The starting design is a 63-residue minibinder that rests two helices against its target, a thioesterase domain-containing protein from Neisseriaceae.

Target sequence: MTEPVNLVVYEALKNHYVHLPHCKILNLQFEHTIHRSPTLSVGWREDLMGNSSNQVIHGGVITTLVDVASATAVAAHLPEFETLATLDMRIDYLHAATPKQRIYATSDCYRLSGQVAFVHTTCYHDNQIDHPIALGMATFMRTPIPAHLKAYIHKELAL

Starting binder sequence: HRSPAEQAYRDALLDRMIELLKREARRTGKISPKEAAFRVLDASMTMSDEALEQEIRQLEAEQ

Here is the predicted structure of the unmutated complex.
């Protein structure tokens, strides 16, 4: 369990993902990275409820949280800039999220091949990762960025 | 997926954007070379060709 493979690449990609428009709308927060497993979170908001009468959070919020946390976990393993496209995502909803409580997602990229990355994500409240409200499994297609763009980016970022 | 011709067009758009941002950084000093590189990286990951075209026109008008 070590630091991200390339910290400059990781910080840039992490910052990019968290500031995507749909992430800004949800006010997703980066909490920390322990070794190569990032934790992101989303706070409770009345306008994010799927059913306002019982205050159950909209399923699309958890989907977005899992997708962004998973992509960030892959970025922790990348030696250079690449684009990532979600190939597949499955979310098992184990328990209803508790209203008015923050949701955390911790992701672990457990396999990185030449073309595909595999990520497991655990969603939970507070520090209760052992009592998850959802489990995510995602795969990402890895695509190199064009060589001229990569050379420019690496030069300017002192890679 | 893009054809080879479509990819070449997109690469030309990205190259043009790089040129314009480097010129802006030299001319104004208000954007660093590092910030320009991040801006191109973001555009490459998020913008359609049409969005890139509009961004390029905006940058050209600001010269």
């Amino acid at each position: 369990m070590t630091e991200p493979v390339n910290l400059v690449v990781y910080e840039a990609l992490k910052n990019h993902y968290v500031h995507l428009p749909h992430c800004k709308i949800l006010n997703l927060q980066f909490e920390h990275t322990i070794h190569r497993s990032p934790t992101l979170s989303v706070g409770w908001r009345e306008d994010l409820m799927g059913n306002s009468s019982n205050q159950v959070i909209h399923g699309g919020v958890i989907t977005t949280l899992v997708d962004v946390a998973s992509a960030t976990a892959v970025a922790a393993h990348l030696p250079e800039f690449e684009t990532l496209a979600t190939l597949d995502m499955r979310i098992d909803y184990l328990h209803a999220a508790t209203p008015k409580q923050r949701i955390y997602a911790t992701s672990d990229c457990y396999r990185l091949s030449g073309q595909v990355a595999f990520v497991h994500t655990t969603c939970y409240h507070d520090n209760q990762i052992d009592h998850p409200i959802a489990l995510g499994m995602a795969t990402f297609m890895r695509t190199p960025i064009p060589a001229h763009l990569k050379a420019y980016i690496h030069k300017e970022l002192a890679l | 997926h893009r054809s080879p011709a479509e990819q070449a067009y997109r690469d030309a758009l990205l190259d043009r954007m790089i040129e314009l941002l480097k010129r802006e950084a030299r001319r104004t000093g208000k954007i660093s070379p590092k910030e320009a590189a991040f801006r191109v990286l973001d555009a490459s990951m998020t913008m359609s060709d049409e969005a890139l075209e509009q961004e390029i026109r905006q940058l050209e008008a600001e010269q």

From the binder's first helix, I18 and K22 lean on target Y152. Its second helix sets K34, A37, F38 and V40 along the target helix bearing L149, Y152, E156 and L157. Farther on, binder L41 meets target F81, binder D42 hydrogen-bonds to target H16, and binder M45 lies against target L13 and H16.

All structures here, and all verdicts on binding, are computed rather than measured. Each round mutates the baseline, meaning the best binder so far.

A37Y would impair predicted recognition of the target. True? True, and severely. Binder A37 sits against target Y152 and E156, with a backbone hydrogen bond to Y152. With tyrosine there, the binder has no reliable placement, which suggests that the ring is too large for this close approach between helices.

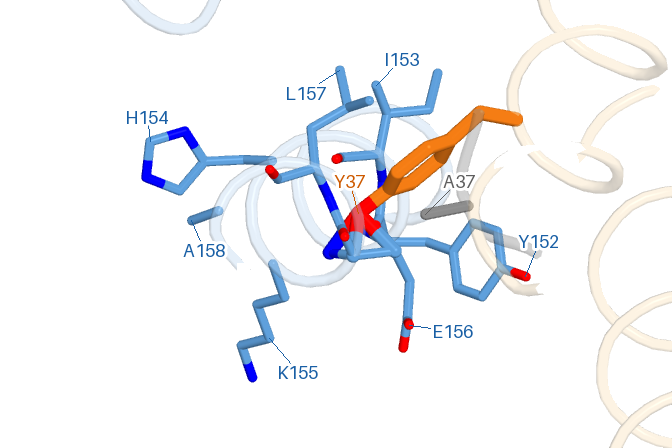
A37Y near target Y152, E156 and L157, with the old side chain gray, the new one orange and target residues blue. Throughout, dashed lines are the polar contacts of just the one model drawn; the text counts only contacts that most of the models share.

If we introduce D11N, should we expect the binder to improve? No, expect no meaningful change. Binder D11, in the first helix, only grazes target P146. The neutral asparagine settles against P146 and H148, but binder A37 loses its backbone hydrogen bond to target Y152. Gain and loss may cancel, and the mutation is not kept.

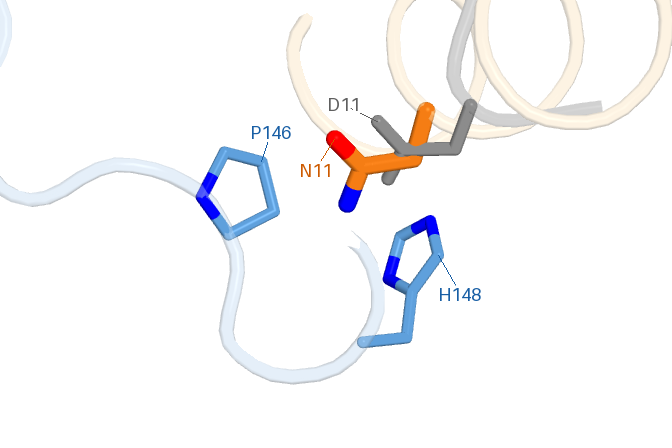
D11N beside target P146 and H148.

True or false: the L41E variant is predicted to bind less tightly than the baseline. True, far less tightly. Binder L41 rests on the ring of target F81, whereas the variant finds no dependable pose. Glutamate probably pays heavily for bringing a charge out of water onto a nonpolar surface.

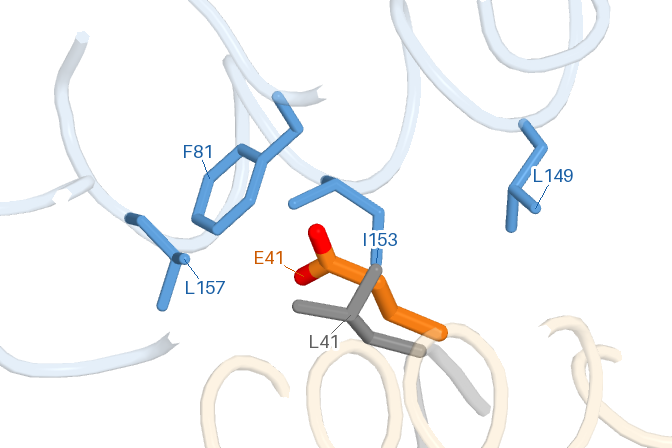
L41E overlaid on the baseline pose, near target F81, L149, I153 and L157.

Rate D15Y+A37Y+L41W+M45N: helps, hurts, or neutral? It hurts predicted binding badly. Large rings replace binder D15, at the edge of target H148, and the closely seated A37 and L41, while a short polar side chain replaces the methionine on target L13 and H16. No credible complex emerges. A37Y is damaging alone, so the other mutations cannot be judged here.

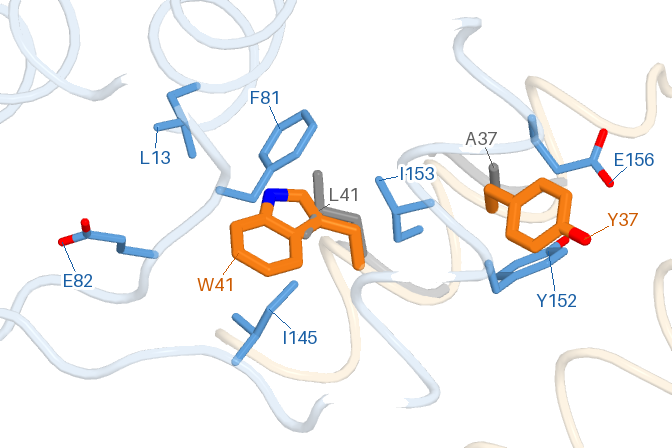
L41W and A37Y overlaid on the baseline pose, near target F81, Y152 and E156.

Which better describes the A37F variant: a stronger predicted binder than the baseline, or a weaker one? A much weaker one. Alanine's fit against target Y152 and E156 again gives way to an uncertain pose. Phenylalanine lacks tyrosine's hydroxyl, so their shared bulk is the likely problem.

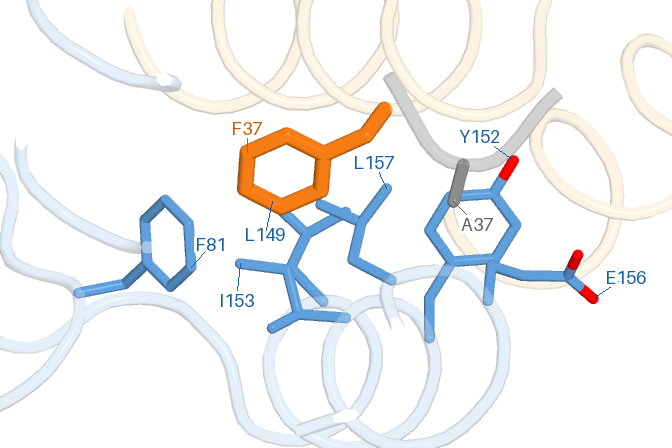
A37F among target F81, Y152, I153, E156 and L157.

K22L would impair modelled recognition of the target. True? True, by a wide margin. Binder K22 lies against target Y152, and although leucine might seem a good partner for an aromatic ring, the variant cannot be placed reliably. This position may prefer a polar group, but the contacts do not establish why.

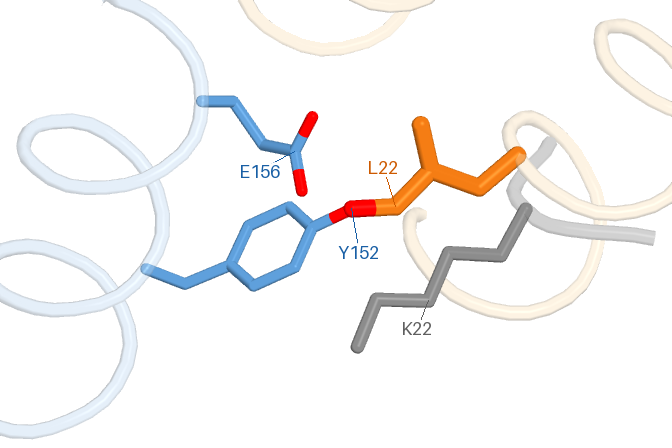
K22L beside target Y152 and E156.

If we introduce D15F+A37Q+F38L+D42M, should we expect improvement? No, expect a steep decline. The binder gives up the F38 ring that meets target A12 and L157, and the D42 carboxylate that hydrogen-bonds to target H16, while its positions 15 and 37 grow. No trustworthy pose results, and the blame cannot be divided.

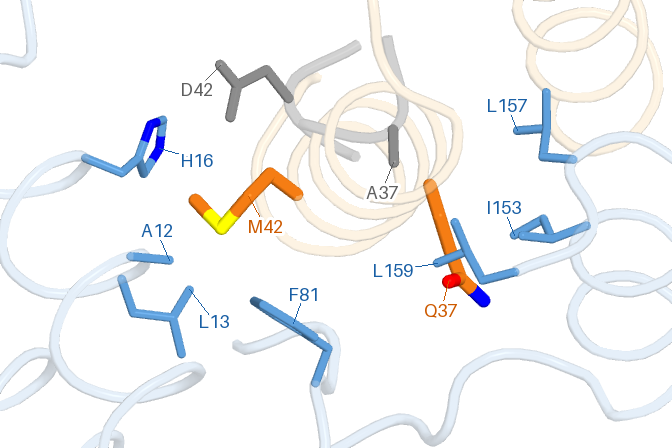
A37Q and D42M with target A12, H16, F81 and L157.

True or false: the I18W variant is expected to bind less tightly than the baseline. True, and the drop is large. Binder I18 sits on target Y152, but with tryptophan the complex becomes poorly defined. The double ring plausibly needs more room than the space beside that tyrosine allows.

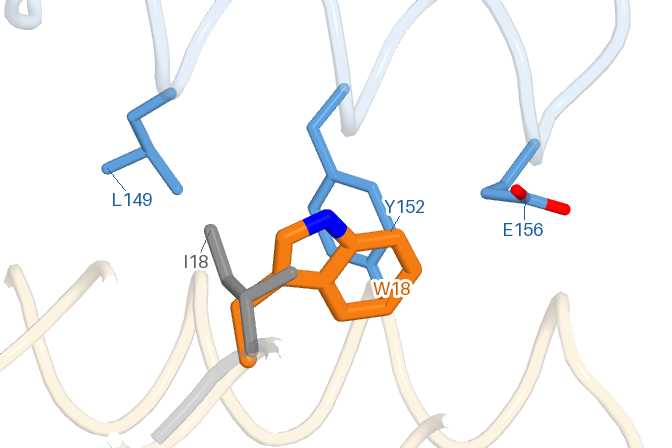
I18W overlaid on the baseline pose, near target L149, Y152 and E156.

Does Q7F help, hurt, or leave predicted binding alone? It is neutral. Binder Q7 only brushes target P146, and phenylalanine makes no lasting contact. The position seems too peripheral for added hydrophobic surface to matter, and the starting design remains the baseline.

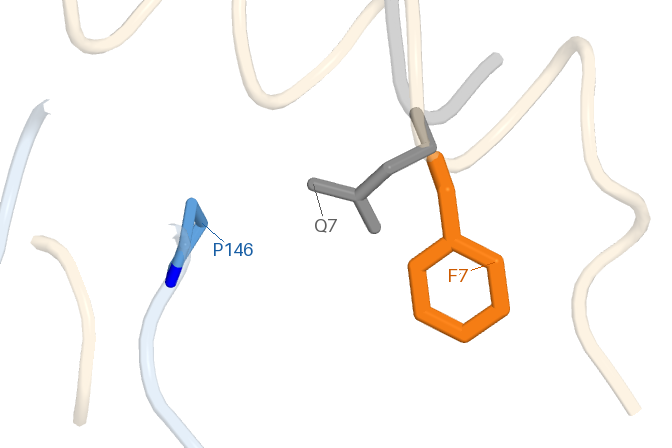
Q7F near target P146.

Is A36S+A37E+F38I+L41I modelled as a stronger binder than the baseline, or a weaker one? A far weaker one, with no settled pose. Binder position 37 brings a negative charge toward target E156, and isoleucines reshape the binder's contacts with target L157 and F81. Repulsion, poorer fit and a less stable helix are all possible, but none is isolated.

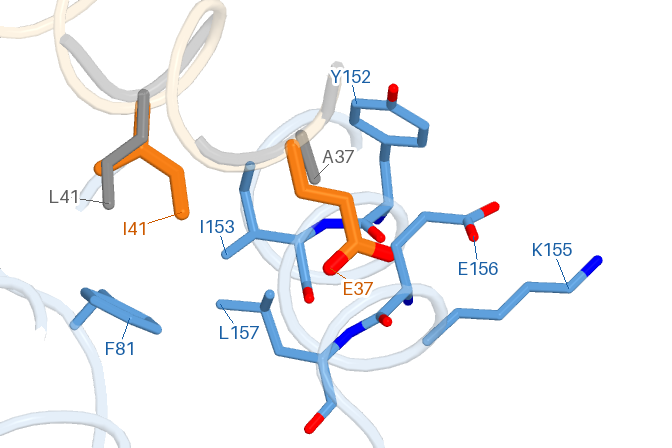
A37E and L41I overlaid on the baseline pose, near target F81, Y152 and E156.

L14A+V40L+D42A+M45E would impair predicted recognition. True? True, greatly. The mutations trim binder L14 near target L149, enlarge binder V40 against target L149 and Y152, remove the side chain bonded to target H16, and put a charge near target L13. Any could contribute, and the variant's placement is too uncertain to say which.

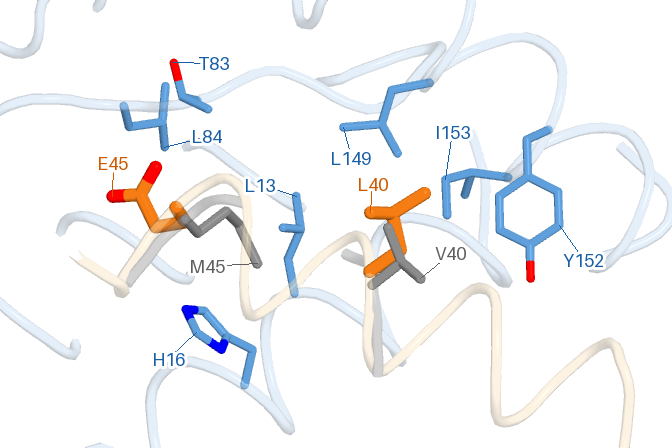
M45E and V40L overlaid on the baseline pose, near target L13, H16, L149 and Y152.

If we introduce K22T, should we expect a better binder? No, expect about the same, so the baseline stands. The shorter threonine scarcely reaches target Y152, so lysine's contact with that ring appears dispensable. Losing it is therefore unlikely to explain the harm from K22L.

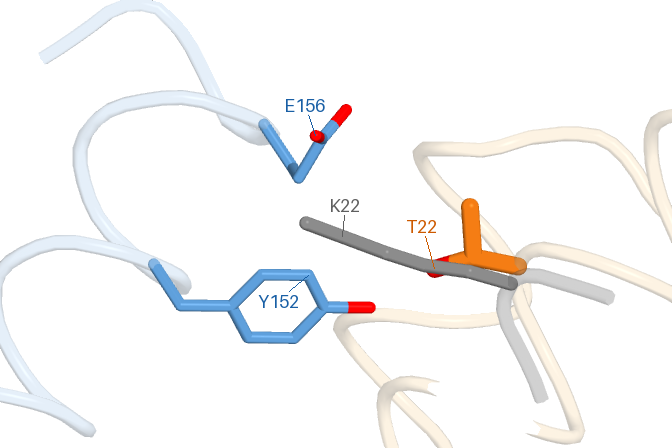
K22T beside target Y152 and E156.

True or false: the A37T variant is predicted to bind less tightly than the baseline. False; it is predicted to bind far more tightly, and becomes the baseline. Threonine hydrogen-bonds to target Y152 and extends alanine's contacts with Y152 and E156 to I153 and L157. A small branched side chain seems to fill space that cannot hold a ring.

The wider interface shifts too, which may contribute. Binder D11 gains a backbone hydrogen bond to target H148, binder L14 meets target L149, and binder F38 trades target A12 for H16, which binder M45 leaves.

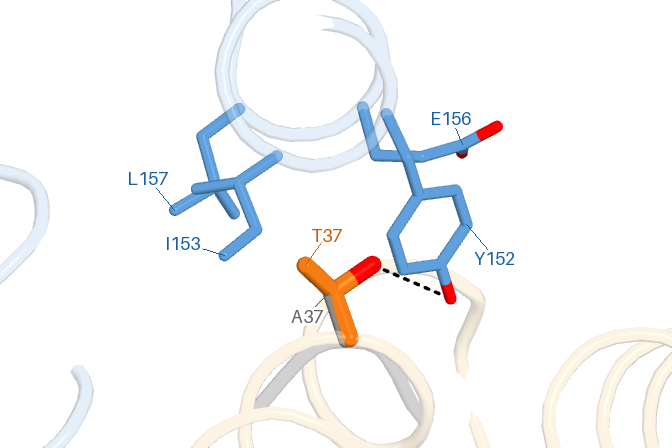
A37T with target Y152, I153, E156 and L157, the earlier binder overlaid on the variant's pose.

Rate S44Q: helps, hurts, or neutral? It hurts modelled binding sharply. Binder S44 skims target P146 and L149, whereas glutamine presses against both, and binder M45 picks up target A85. These added contacts do not explain the decline, and show that touching more of the target need not help.

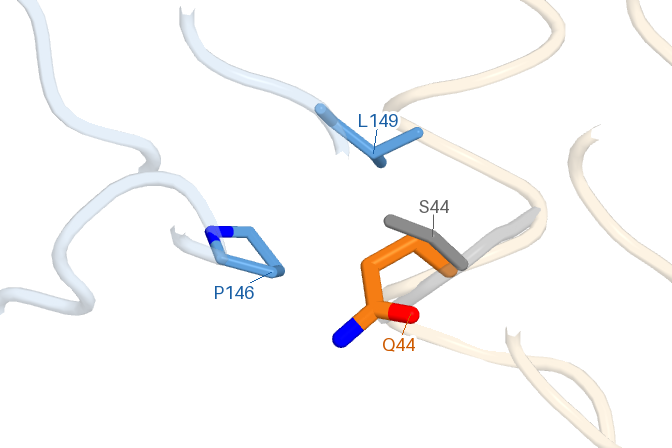
S44Q beside target P146 and L149.

Should E35Q give a stronger predicted binder than the baseline, or a weaker one? Neither; the two are about equivalent, and the baseline is unchanged. Glutamate and glutamine both make only glancing contact with target K24, so the negative charge apparently contributes little.

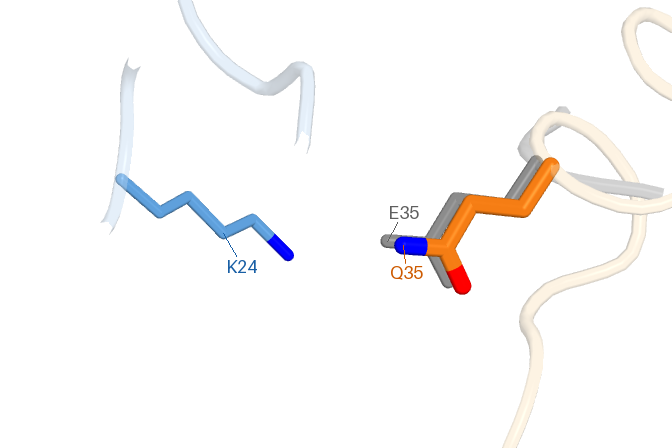
E35Q near target K24.

K34V+T37S+F38Y+M45Y would impair predicted recognition. True? True, it would be impaired. Binder Y38 hydrogen-bonds to the backbone of target A12, and binder Y45 to target T83 and the backbone of T143, P144 and I145. Valine keeps lysine's contact with target L157, but serine loses threonine's reach to I153 and L157. Lost packing may outweigh the new bonds, though no single mutation can be blamed.

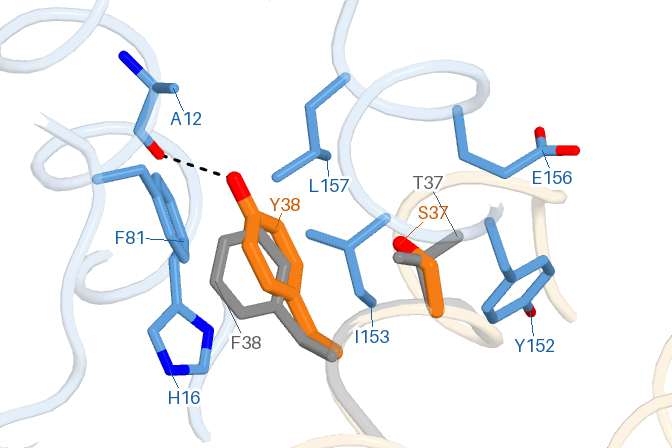
F38Y and T37S with target A12, H16, Y152 and L157.

If we introduce D11E+K22R+A36V+V40A, should we expect improvement? No, expect a large decline. Binder E11 stays on target H148 without the backbone hydrogen bond, and binder R22 keeps the baseline's salt bridge to target E156 but leaves Y152. Binder position 36 remains marginal, while alanine at 40 loses valine's hold on target L149 and Y152. These losses may add up.

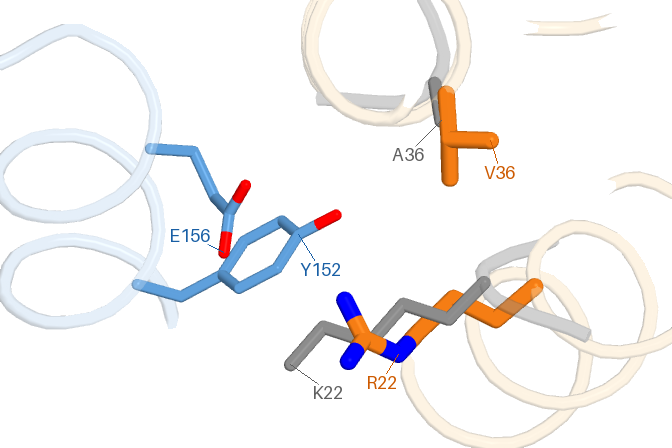
K22R and A36V near target Y152 and E156.

True or false: D11N+P33G+K34P+T37A is expected to bind less tightly than the baseline. False; tighter binding is predicted, and all four mutations are carried forward. Binder N11 preserves the bond to target H148, binder G33 still just skirts target E156, and binder P34 takes over the contact with target L157. Yet binder position 37 loses its hydrogen bond and its contact with target I153, and binder K22 leaves target Y152.

The contacts do not account for the gain. Moving the proline may reshape the start of the second helix, but no variant tests that alone.

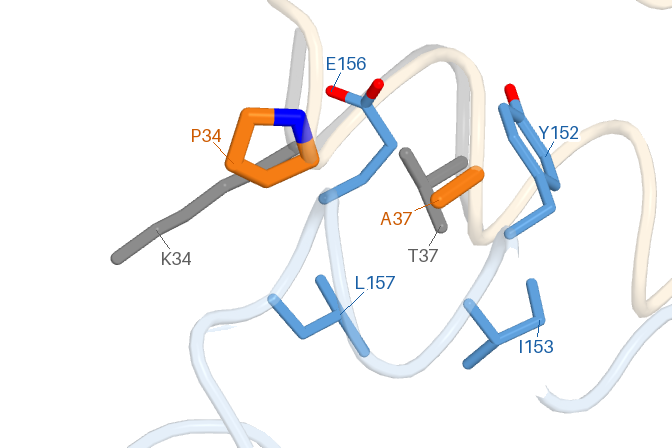
T37A and K34P with target Y152, I153, E156 and L157.

Which better describes V40W: a stronger predicted binder than the baseline, or a weaker one? A much weaker one. Binder V40 nestles against target L149 and Y152, and tryptophan leaves no convincing pose, probably because it holds the helices apart.

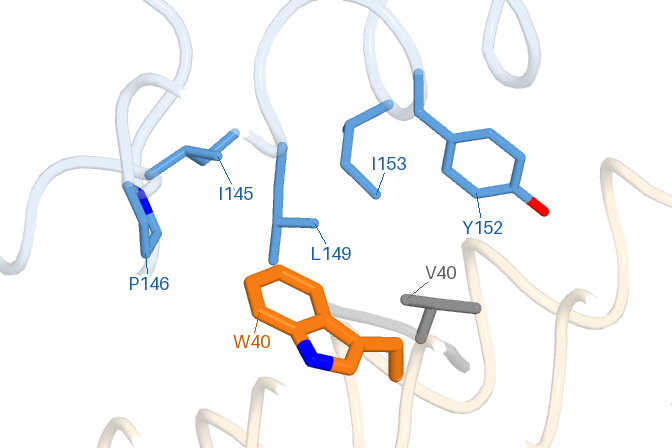
V40W among target I145, P146, L149, Y152 and I153.

The best design overall differs from the start by D11N+P33G+K34P, with position 37 back at alanine. It has a confidently modelled interface and is predicted to bind far better than the starting design.

Final binder sequence: HRSPAEQAYRNALLDRMIELLKREARRTGKISGPEAAFRVLDASMTMSDEALEQEIRQLEAEQ

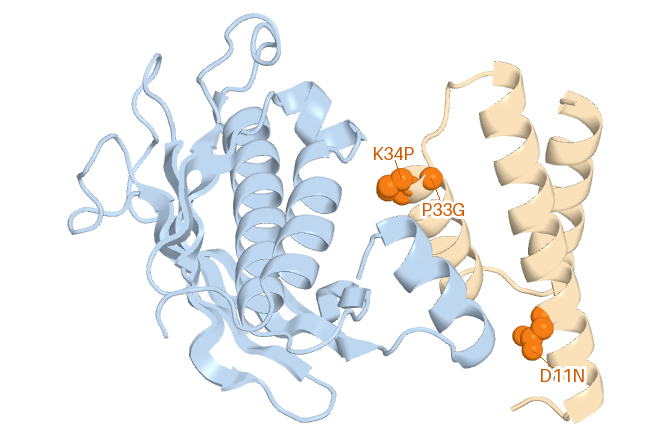
The final complex, target pale blue and binder pale orange, with side chains that differ from the start as orange spheres.

The predictions favor a binder that fits compact, mostly nonpolar side chains around target L149, Y152 and L157. On the binder, that means leucine at 14, isoleucine at 18, valine at 40, and alanine or threonine at 37. Larger hydrophobic residues extend the patch: binder F38 covers target L13, H16, F81 and L157, binder L41 meets target F81 and T83, and binder M45 reaches target T143 and P146. Polar residues at binder positions 11 and 15 hydrogen-bond to target H148, and binder N11, G33 and P34 are favored as a group alongside A37.

The predictions argue against aromatic bulk at binder positions 18, 37 and 40, a negative charge at 41, leucine at 22 and glutamine at 44. The mutations tried at peripheral positions 7 and 35 make little difference. Overall, a close fit around target Y152 appears to matter more than extra contacts or hydrogen bonds.